# Tuning a minibinder against a ribbon-helix-helix protein

The starting design was a helical minibinder of 67 residues, set against a ribbon-helix-helix domain-containing protein from Rhodobacterales.

Target sequence: MCRLFVGADTSFWESNTRVFRVDGALLSLEIENFYWDVLERIARRDGMNTEQLVNTLYFEAIDADHTEGSFASFLRVCCGRFLDLLQKGEIPDDDTPIRELDADATLKREKQPRLRVVYEA

Starting design: NNHDFKSKEAMREYIVRTSDELARKFGNSFAQFRAISEIGRAQEDPDADLEEIVRRLKELREKLESQ

Modelled complex:
Amino acid sequence: MCRLFVGADTSFWESNTRVFRVDGALLSLEIENFYWDVLERIARRDGMNTEQLVNTLYFEAIDADHTEGSFASFLRVCCGRFLDLLQKGEIPDDDTPIRELDADATLKREKQPRLRVVYEA
Amino acid sequence: NNHDFKSKEAMREYIVRTSDELARKFGNSFAQFRAISEIGRAQEDPDADLEEIVRRLKELREKLESQ
């Protein structure tokens, strides 16, 4: 793979543990720095810091009954989805807050089969 | 089991401190973190049965530490 992946900044693979007061207890999260950087990007879109975003996503996950598995895994997938939706143009590449987007419309489009949509648009 | 509680406030402090310790160690799982935090918040009710909450917390600790 022409060293594109292994040659990246090694700090991306280093994990950092951050502690947040969430729902009346101390939540300790250990994820790779790459994902902390992405979470900060997401948070900035909506005028939040990372702690505020983590709190928001925790309660949204609880409200949606998305409670199987680890919160770290959930956050990493949220980061991956943010980058994927940004690349697909579902999240505009500007300063539009994510909370202002039409989530239902985007989710409906995600449920449809993707016959390499680029050729059908 | 080995804790002498001189007051309800000492029991509340034990509950909060122990819940924070368990959450830091076992809070990786959504379900486990939520179970811990619900017990830790239960002591906030001024009419709470603190002895029952301590018992529940010790049982949860034993369960988490045995897996």

On the binder's first helix, D20 formed a salt bridge with target R21, and both D20 and R24 rested on target L26. On the second helix, F30 nestled among target Y58, A61, T67, S70, F71 and F74, while F33 lay against target V22, A25, L27 and Y58. Farther along, R34 met target I62, and S37 and R41 engaged target D23.

All structures here were computed rather than measured, so every effect on binding should be read as a prediction. Each design introduced swaps into the parent sequence, meaning the best binder so far, and replaced it only by ranking higher.

## 1. S37E

Binder S37 sat against target D23 and hydrogen-bonded to it. When it was swapped for glutamate, predicted binding was impaired.

The variant could not be placed reliably on the target. Glutamate probably sacrificed the short hydroxyl contact while bringing a negative charge close to an aspartate.

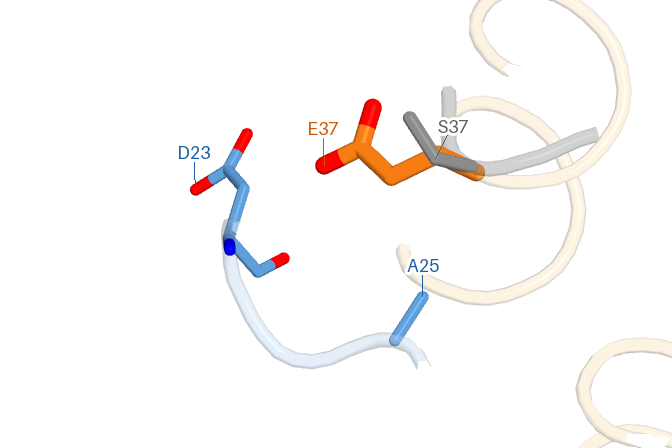
S37E beside target D23 and A25, with the old side chain in gray, the new one in orange and target residues in blue. Each close-up shows one of several predicted models, with close polar atoms joined by dashes; a bond that most other predictions lack is treated as absent in the text.

## 2. A23G

Binder A23, in the first helix, only grazed target A25 and L26. With glycine there, predicted affinity was higher than the parent's, and this design became the parent sequence.

G23 lightly touched target L26, L27 and S28. Elsewhere, binder N28 gained a hydrogen bond to the backbone of target A72, and binder F30 reached target H66. Glycine usually destabilizes a helix, but removing the methyl group may have let this one settle closer to the target strand.

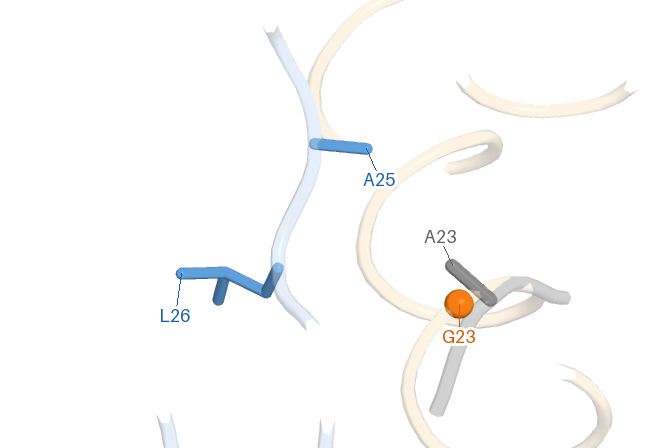
A23G beside target A25 and L26.

## 3. A31Q + I36E

Both swaps fell in the second helix, where A31 brushed target T67 and I36 had no lasting target contact. The variant was modeled as a severely compromised binder.

No dependable pose emerged. A charge in place of hydrophobic I36 may have disturbed the binder's own packing, though the effects of the two swaps could not be separated.

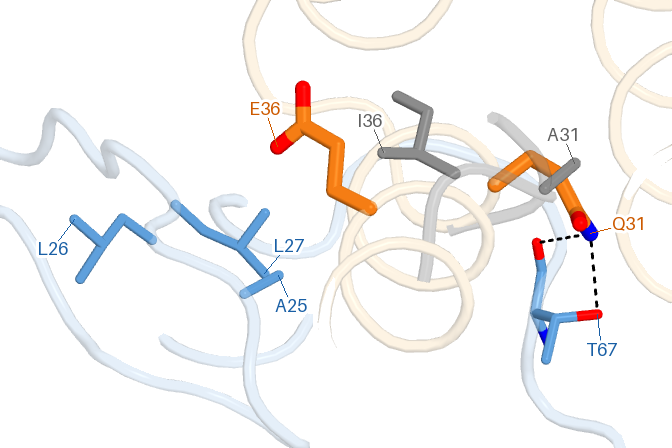
A31Q + I36E with target A25, L26, L27 and T67.

## 4. D20V

Binder D20 paired with target R21, leaned on target L26 and hydrogen-bonded to that leucine's backbone. The swap to valine reduced predicted affinity.

The binding mode became uncertain. Valine's side chain can make neither polar bond, which likely explains the loss.

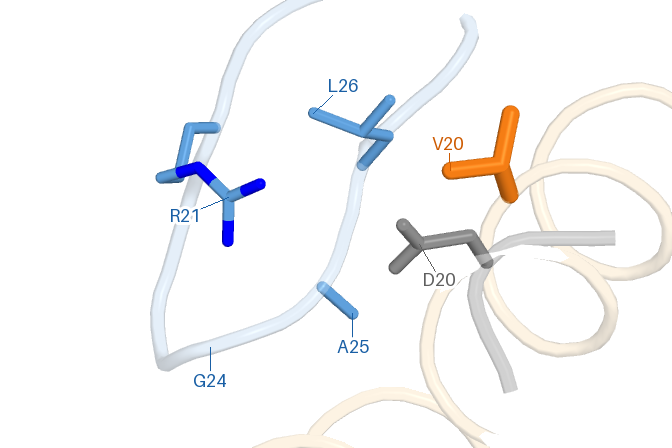
D20V near target R21, G24, A25 and L26.

## 5. D20L

Leucine next replaced the same aspartate, the partner of target R21 and L26. This form was predicted to grip the target less tightly than the parent sequence.

Its placement was also unresolved. Leucine suits a helix better than valine does, so the shared decline pointed to the missing carboxylate more than to helix stability.

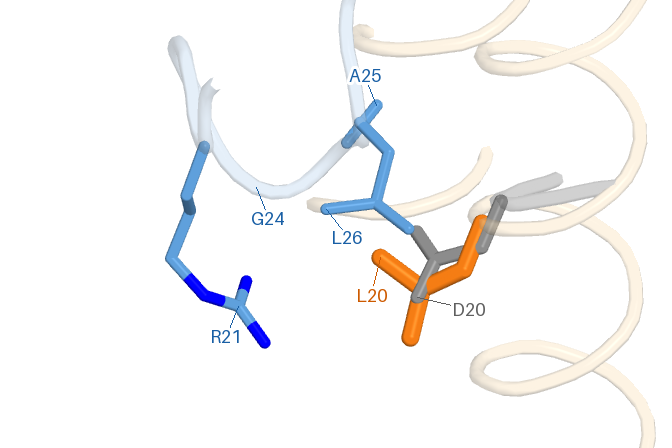
D20L near target R21, G24, A25 and L26.

## 6. F30G + R41P

Binder F30 occupied the site lined by target Y58, F71 and F74, and binder R41 formed a salt bridge with target D23. Changing them to glycine and proline greatly impaired computed binding.

The model gave no trustworthy arrangement. Either swap could have been responsible: glycine removed a large packing surface, while proline removed a charge and could have distorted the second helix.

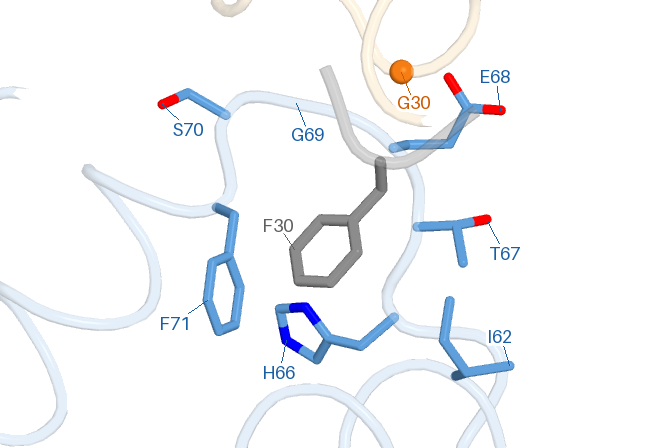
F30G with target I62, H66, T67, S70 and F71 among the residues drawn.

## 7. S37Y

Tyrosine replaced binder S37, the hydrogen-bond partner of target D23. Expected affinity was lower than that of the parent sequence.

Y37 lay against target D23, G24 and F59, but the hydrogen bond was gone. Taken with S37E, this suggested that the position needs a small polar side chain, and that touching more of the target does not make up for losing it.

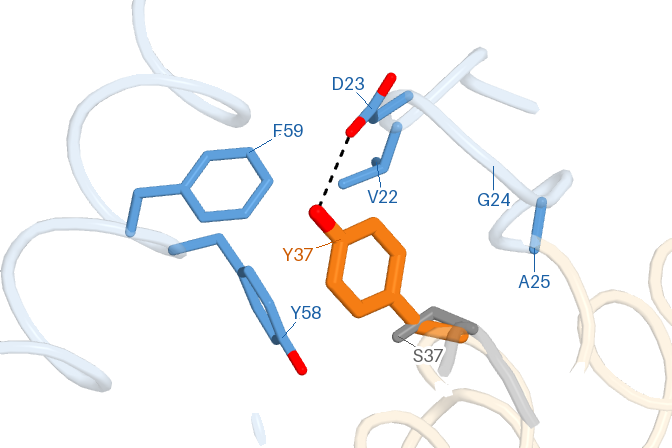
S37Y among target V22, D23, G24, A25, Y58 and F59.

## 8. R34L + S37E

Binder R34 rested on target I62, and binder S37 bonded to target D23. In the predictions, the double variant behaved as a much poorer binder.

No clear pose was found. The drop was larger than for S37E alone, hinting that leucine was a poor substitute for arginine, although the two designs had different parents.

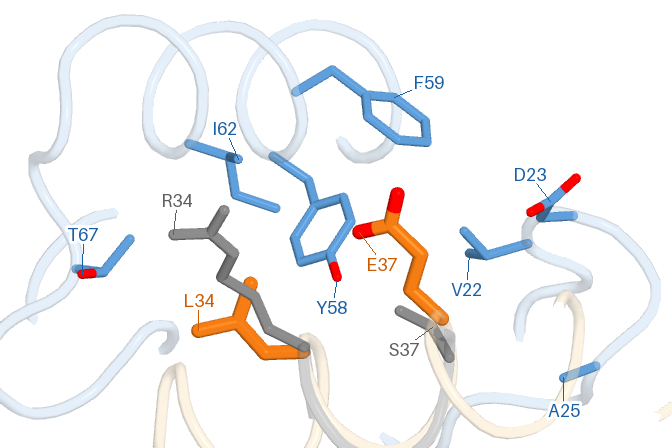
R34L + S37E with target residues including D23, Y58, F59 and I62.

## 9. D20Q + A31G

Binder D20 engaged target R21 and L26, while binder A31 just reached target T67. Together, the swaps compromised predicted affinity.

The new contacts could not be read with confidence. Glutamine is polar but cannot form a salt bridge, and glycine may have loosened the second helix, so both were plausible contributors.

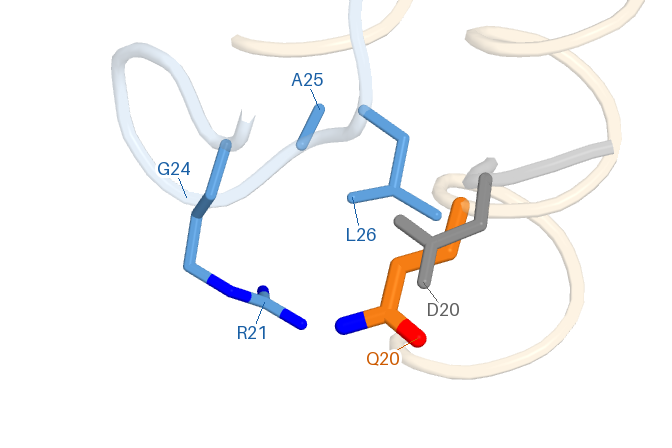
D20Q near target R21, G24, A25 and L26.

## 10. F33D

Binder F33 covered a largely hydrophobic patch made of target V22, A25, L26, L27 and Y58. The aspartate form was predicted to hold the target far less tightly.

It adopted no convincing pose. The likely cost was twofold: the ring's packing disappeared, and a charged group would have had to shed water to sit on a nonpolar surface.

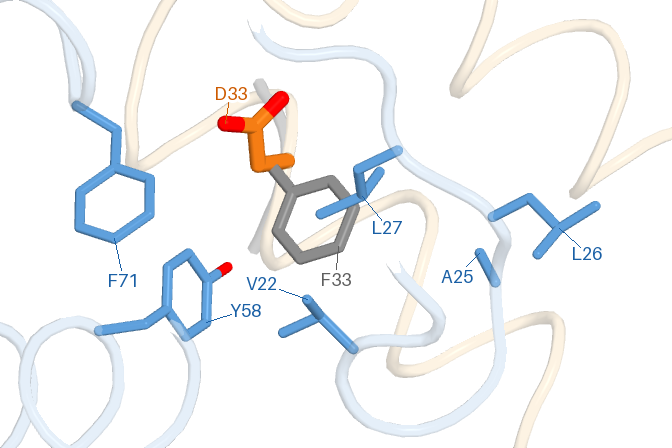
F33D among target V22, A25, L26, L27, Y58 and F71.

## 11. D20W + S29A

Binder D20 bonded to target R21 and L26, and S29, in the loop between the binder's first two helices, skimmed target G69 and S70. Swapping both brought a large loss of modeled binding.

The complex was poorly defined. Tryptophan removed the carboxylate and added bulk, and alanine removed a hydroxyl that may support the loop, but neither effect was isolated.

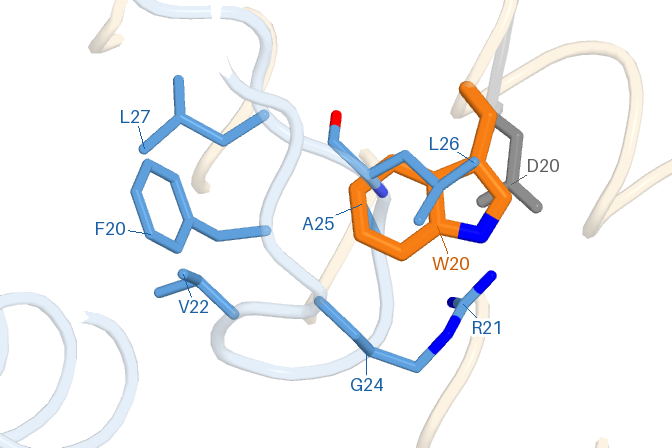
D20W, with the variant laid onto the earlier design's pose, near target residues including R21, G24, A25 and L26.

## 12. G27Y

Binder G27, in the same loop, made only slight contact with target L27. With tyrosine there, predicted affinity fell below the parent's.

No reliable pose was available to show why. Glycine allows backbone angles that other residues resist, so tyrosine may have strained the turn or crowded the target strand.

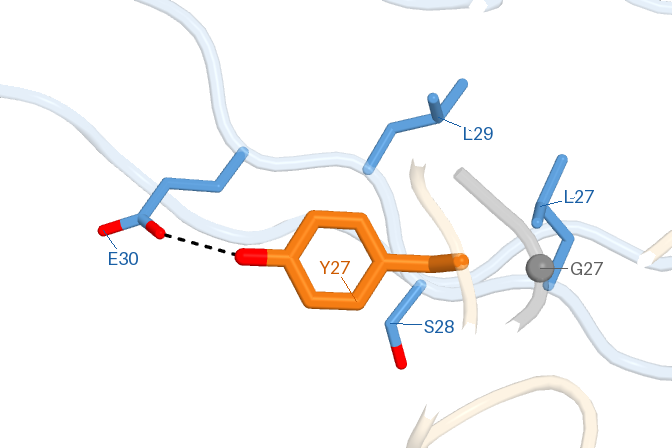
G27Y beside target L27, S28, L29 and E30.

## 13. S29Y

Binder S29 lightly touched target G69 and S70. The tyrosine variant behaved in the model as a far weaker binder than the parent sequence.

Its position on the target was uncertain. A large ring may not have fitted against the target loop. Serine also often caps the start of a helix, a role that neither tyrosine nor the earlier alanine would fill well.

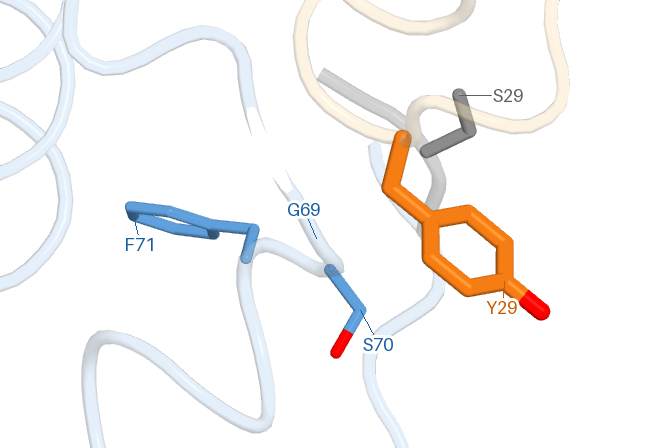
S29Y beside target G69, S70 and F71.

## 14. R24L + A31K

Binder R24 lay on target L26 and S28, and binder A31 grazed target T67. The pair of swaps boosted predicted affinity, and both joined A23G in the parent sequence.

L24 kept the arginine's neighbors and added target V19, while K31 made a backbone-to-backbone hydrogen bond with target T67. Leucine plausibly suited the nonpolar face of the target strands. The new bond did not involve lysine's charged group, and neither swap could be credited alone.

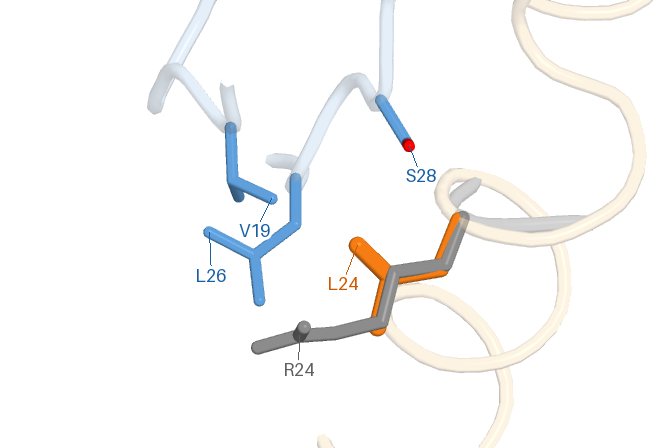
R24L beside target V19, L26 and S28.

## 15. I53L

Binder I53 sat in the third helix, without persistent target contact. The leucine form was predicted to grip the target more tightly, and it became the parent sequence.

L53 made no steady contact either, although binder S37 now also touched target G24. The contacts did not clearly explain the gain; a shift in the binder's internal packing was one possibility.

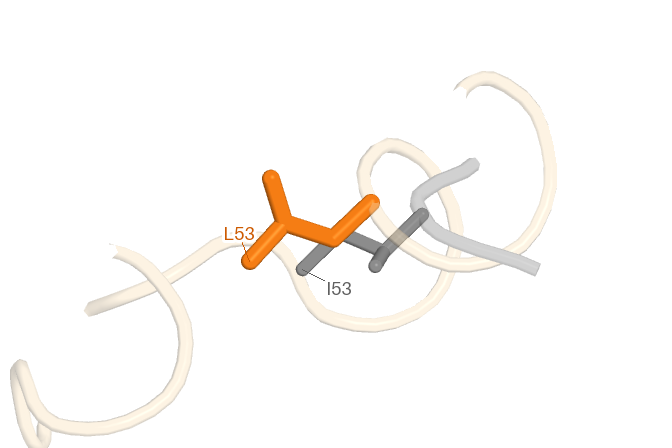
I53L, with no target residue close enough to be drawn.

## 16. I36M

In this parent, binder I36 just brushed target A25. Its replacement by methionine sharply impaired predicted binding.

M36 had no lasting target contact. Binder F33 picked up target L26, but binder L24 lost a backbone hydrogen bond to that residue, and binder R34 lost a salt bridge that the parent made with target D65. Isoleucine may therefore have helped hold the helices in register, which would also fit the design containing I36E.

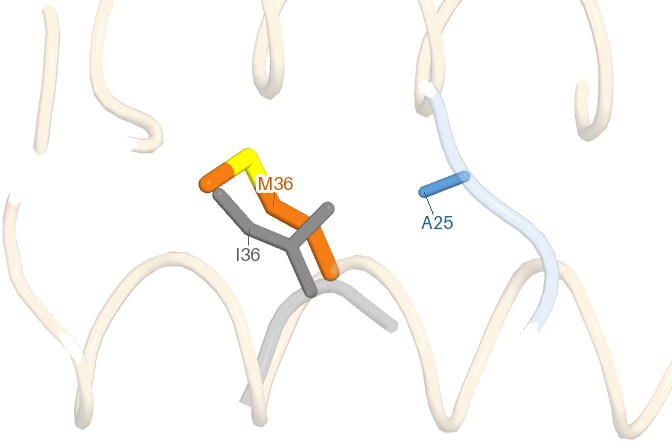
I36M beside target A25.

## 17. D20Q

Glutamine, this time alone, replaced binder D20 at its contacts with target R21 and L26. Computed affinity was far lower than that of the parent sequence.

Q20 still rested on target L26, but the salt bridge and the hydrogen bond to the backbone were gone. Binder N28 also lost its hydrogen bonds to the backbone of target F71 and A72, and binder R34 its salt bridge with target D65. The aspartate appeared to steady distant parts of the interface, consistent with every other swap at this position.

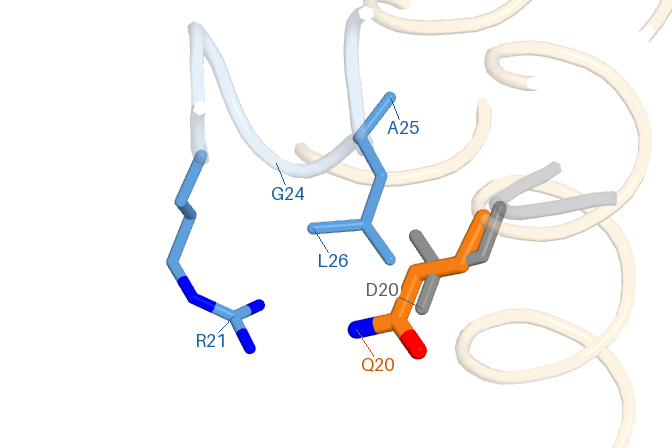
D20Q near target R21, G24, A25 and L26.

## The resulting design and what the target favors

The best was design 15, carrying A23G + R24L + A31K + I53L. Its predicted binding was far better than that of the start, and its interface was modeled with confidence.

Final sequence: NNHDFKSKEAMREYIVRTSDELGLKFGNSFKQFRAISEIGRAQEDPDADLEELVRRLKELREKLESQ

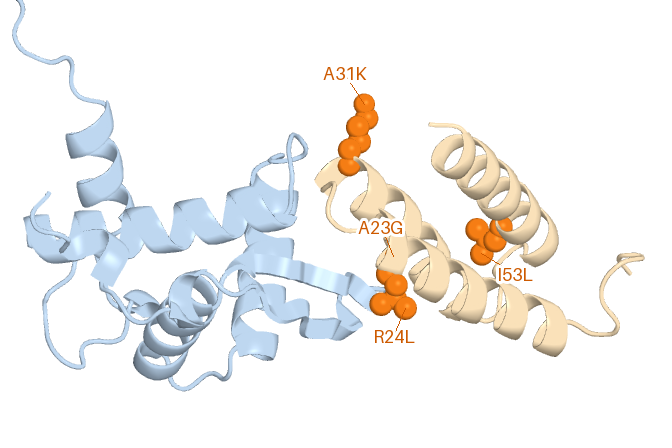
The whole final complex, with the target in pale blue, the binder in pale orange and side chains that differ from the start as orange spheres.

The predictions favored an aromatic center, with binder F30 against target Y58, F71 and F74, and binder F33 over target V22, A25 and L27. Binder L24 extended the nonpolar contact to target V19 and L26, though it was tested only together with K31.

Around that center, they favored closely matched polar groups: aspartate at binder position 20 for target R21 and the L26 backbone, and a small hydroxyl at position 37 for target D23 and Y58. Binder R34 and R41 paired with target D65 and D23 respectively, and binder N28 bonded to the backbone of target F71 and A72, although no single swap tested these three. Positions with little or no contact mattered too, with glycine preferred at binder positions 23 and 27, serine at 29, isoleucine at 36 and leucine at 53.

On the binder, the predictions argued against neutral replacements for D20, a negative charge in place of F33, larger side chains at S37, bulky rings at G27 or S29, and methionine at I36. They also disfavored stripping the F30 ring while putting proline into the second helix.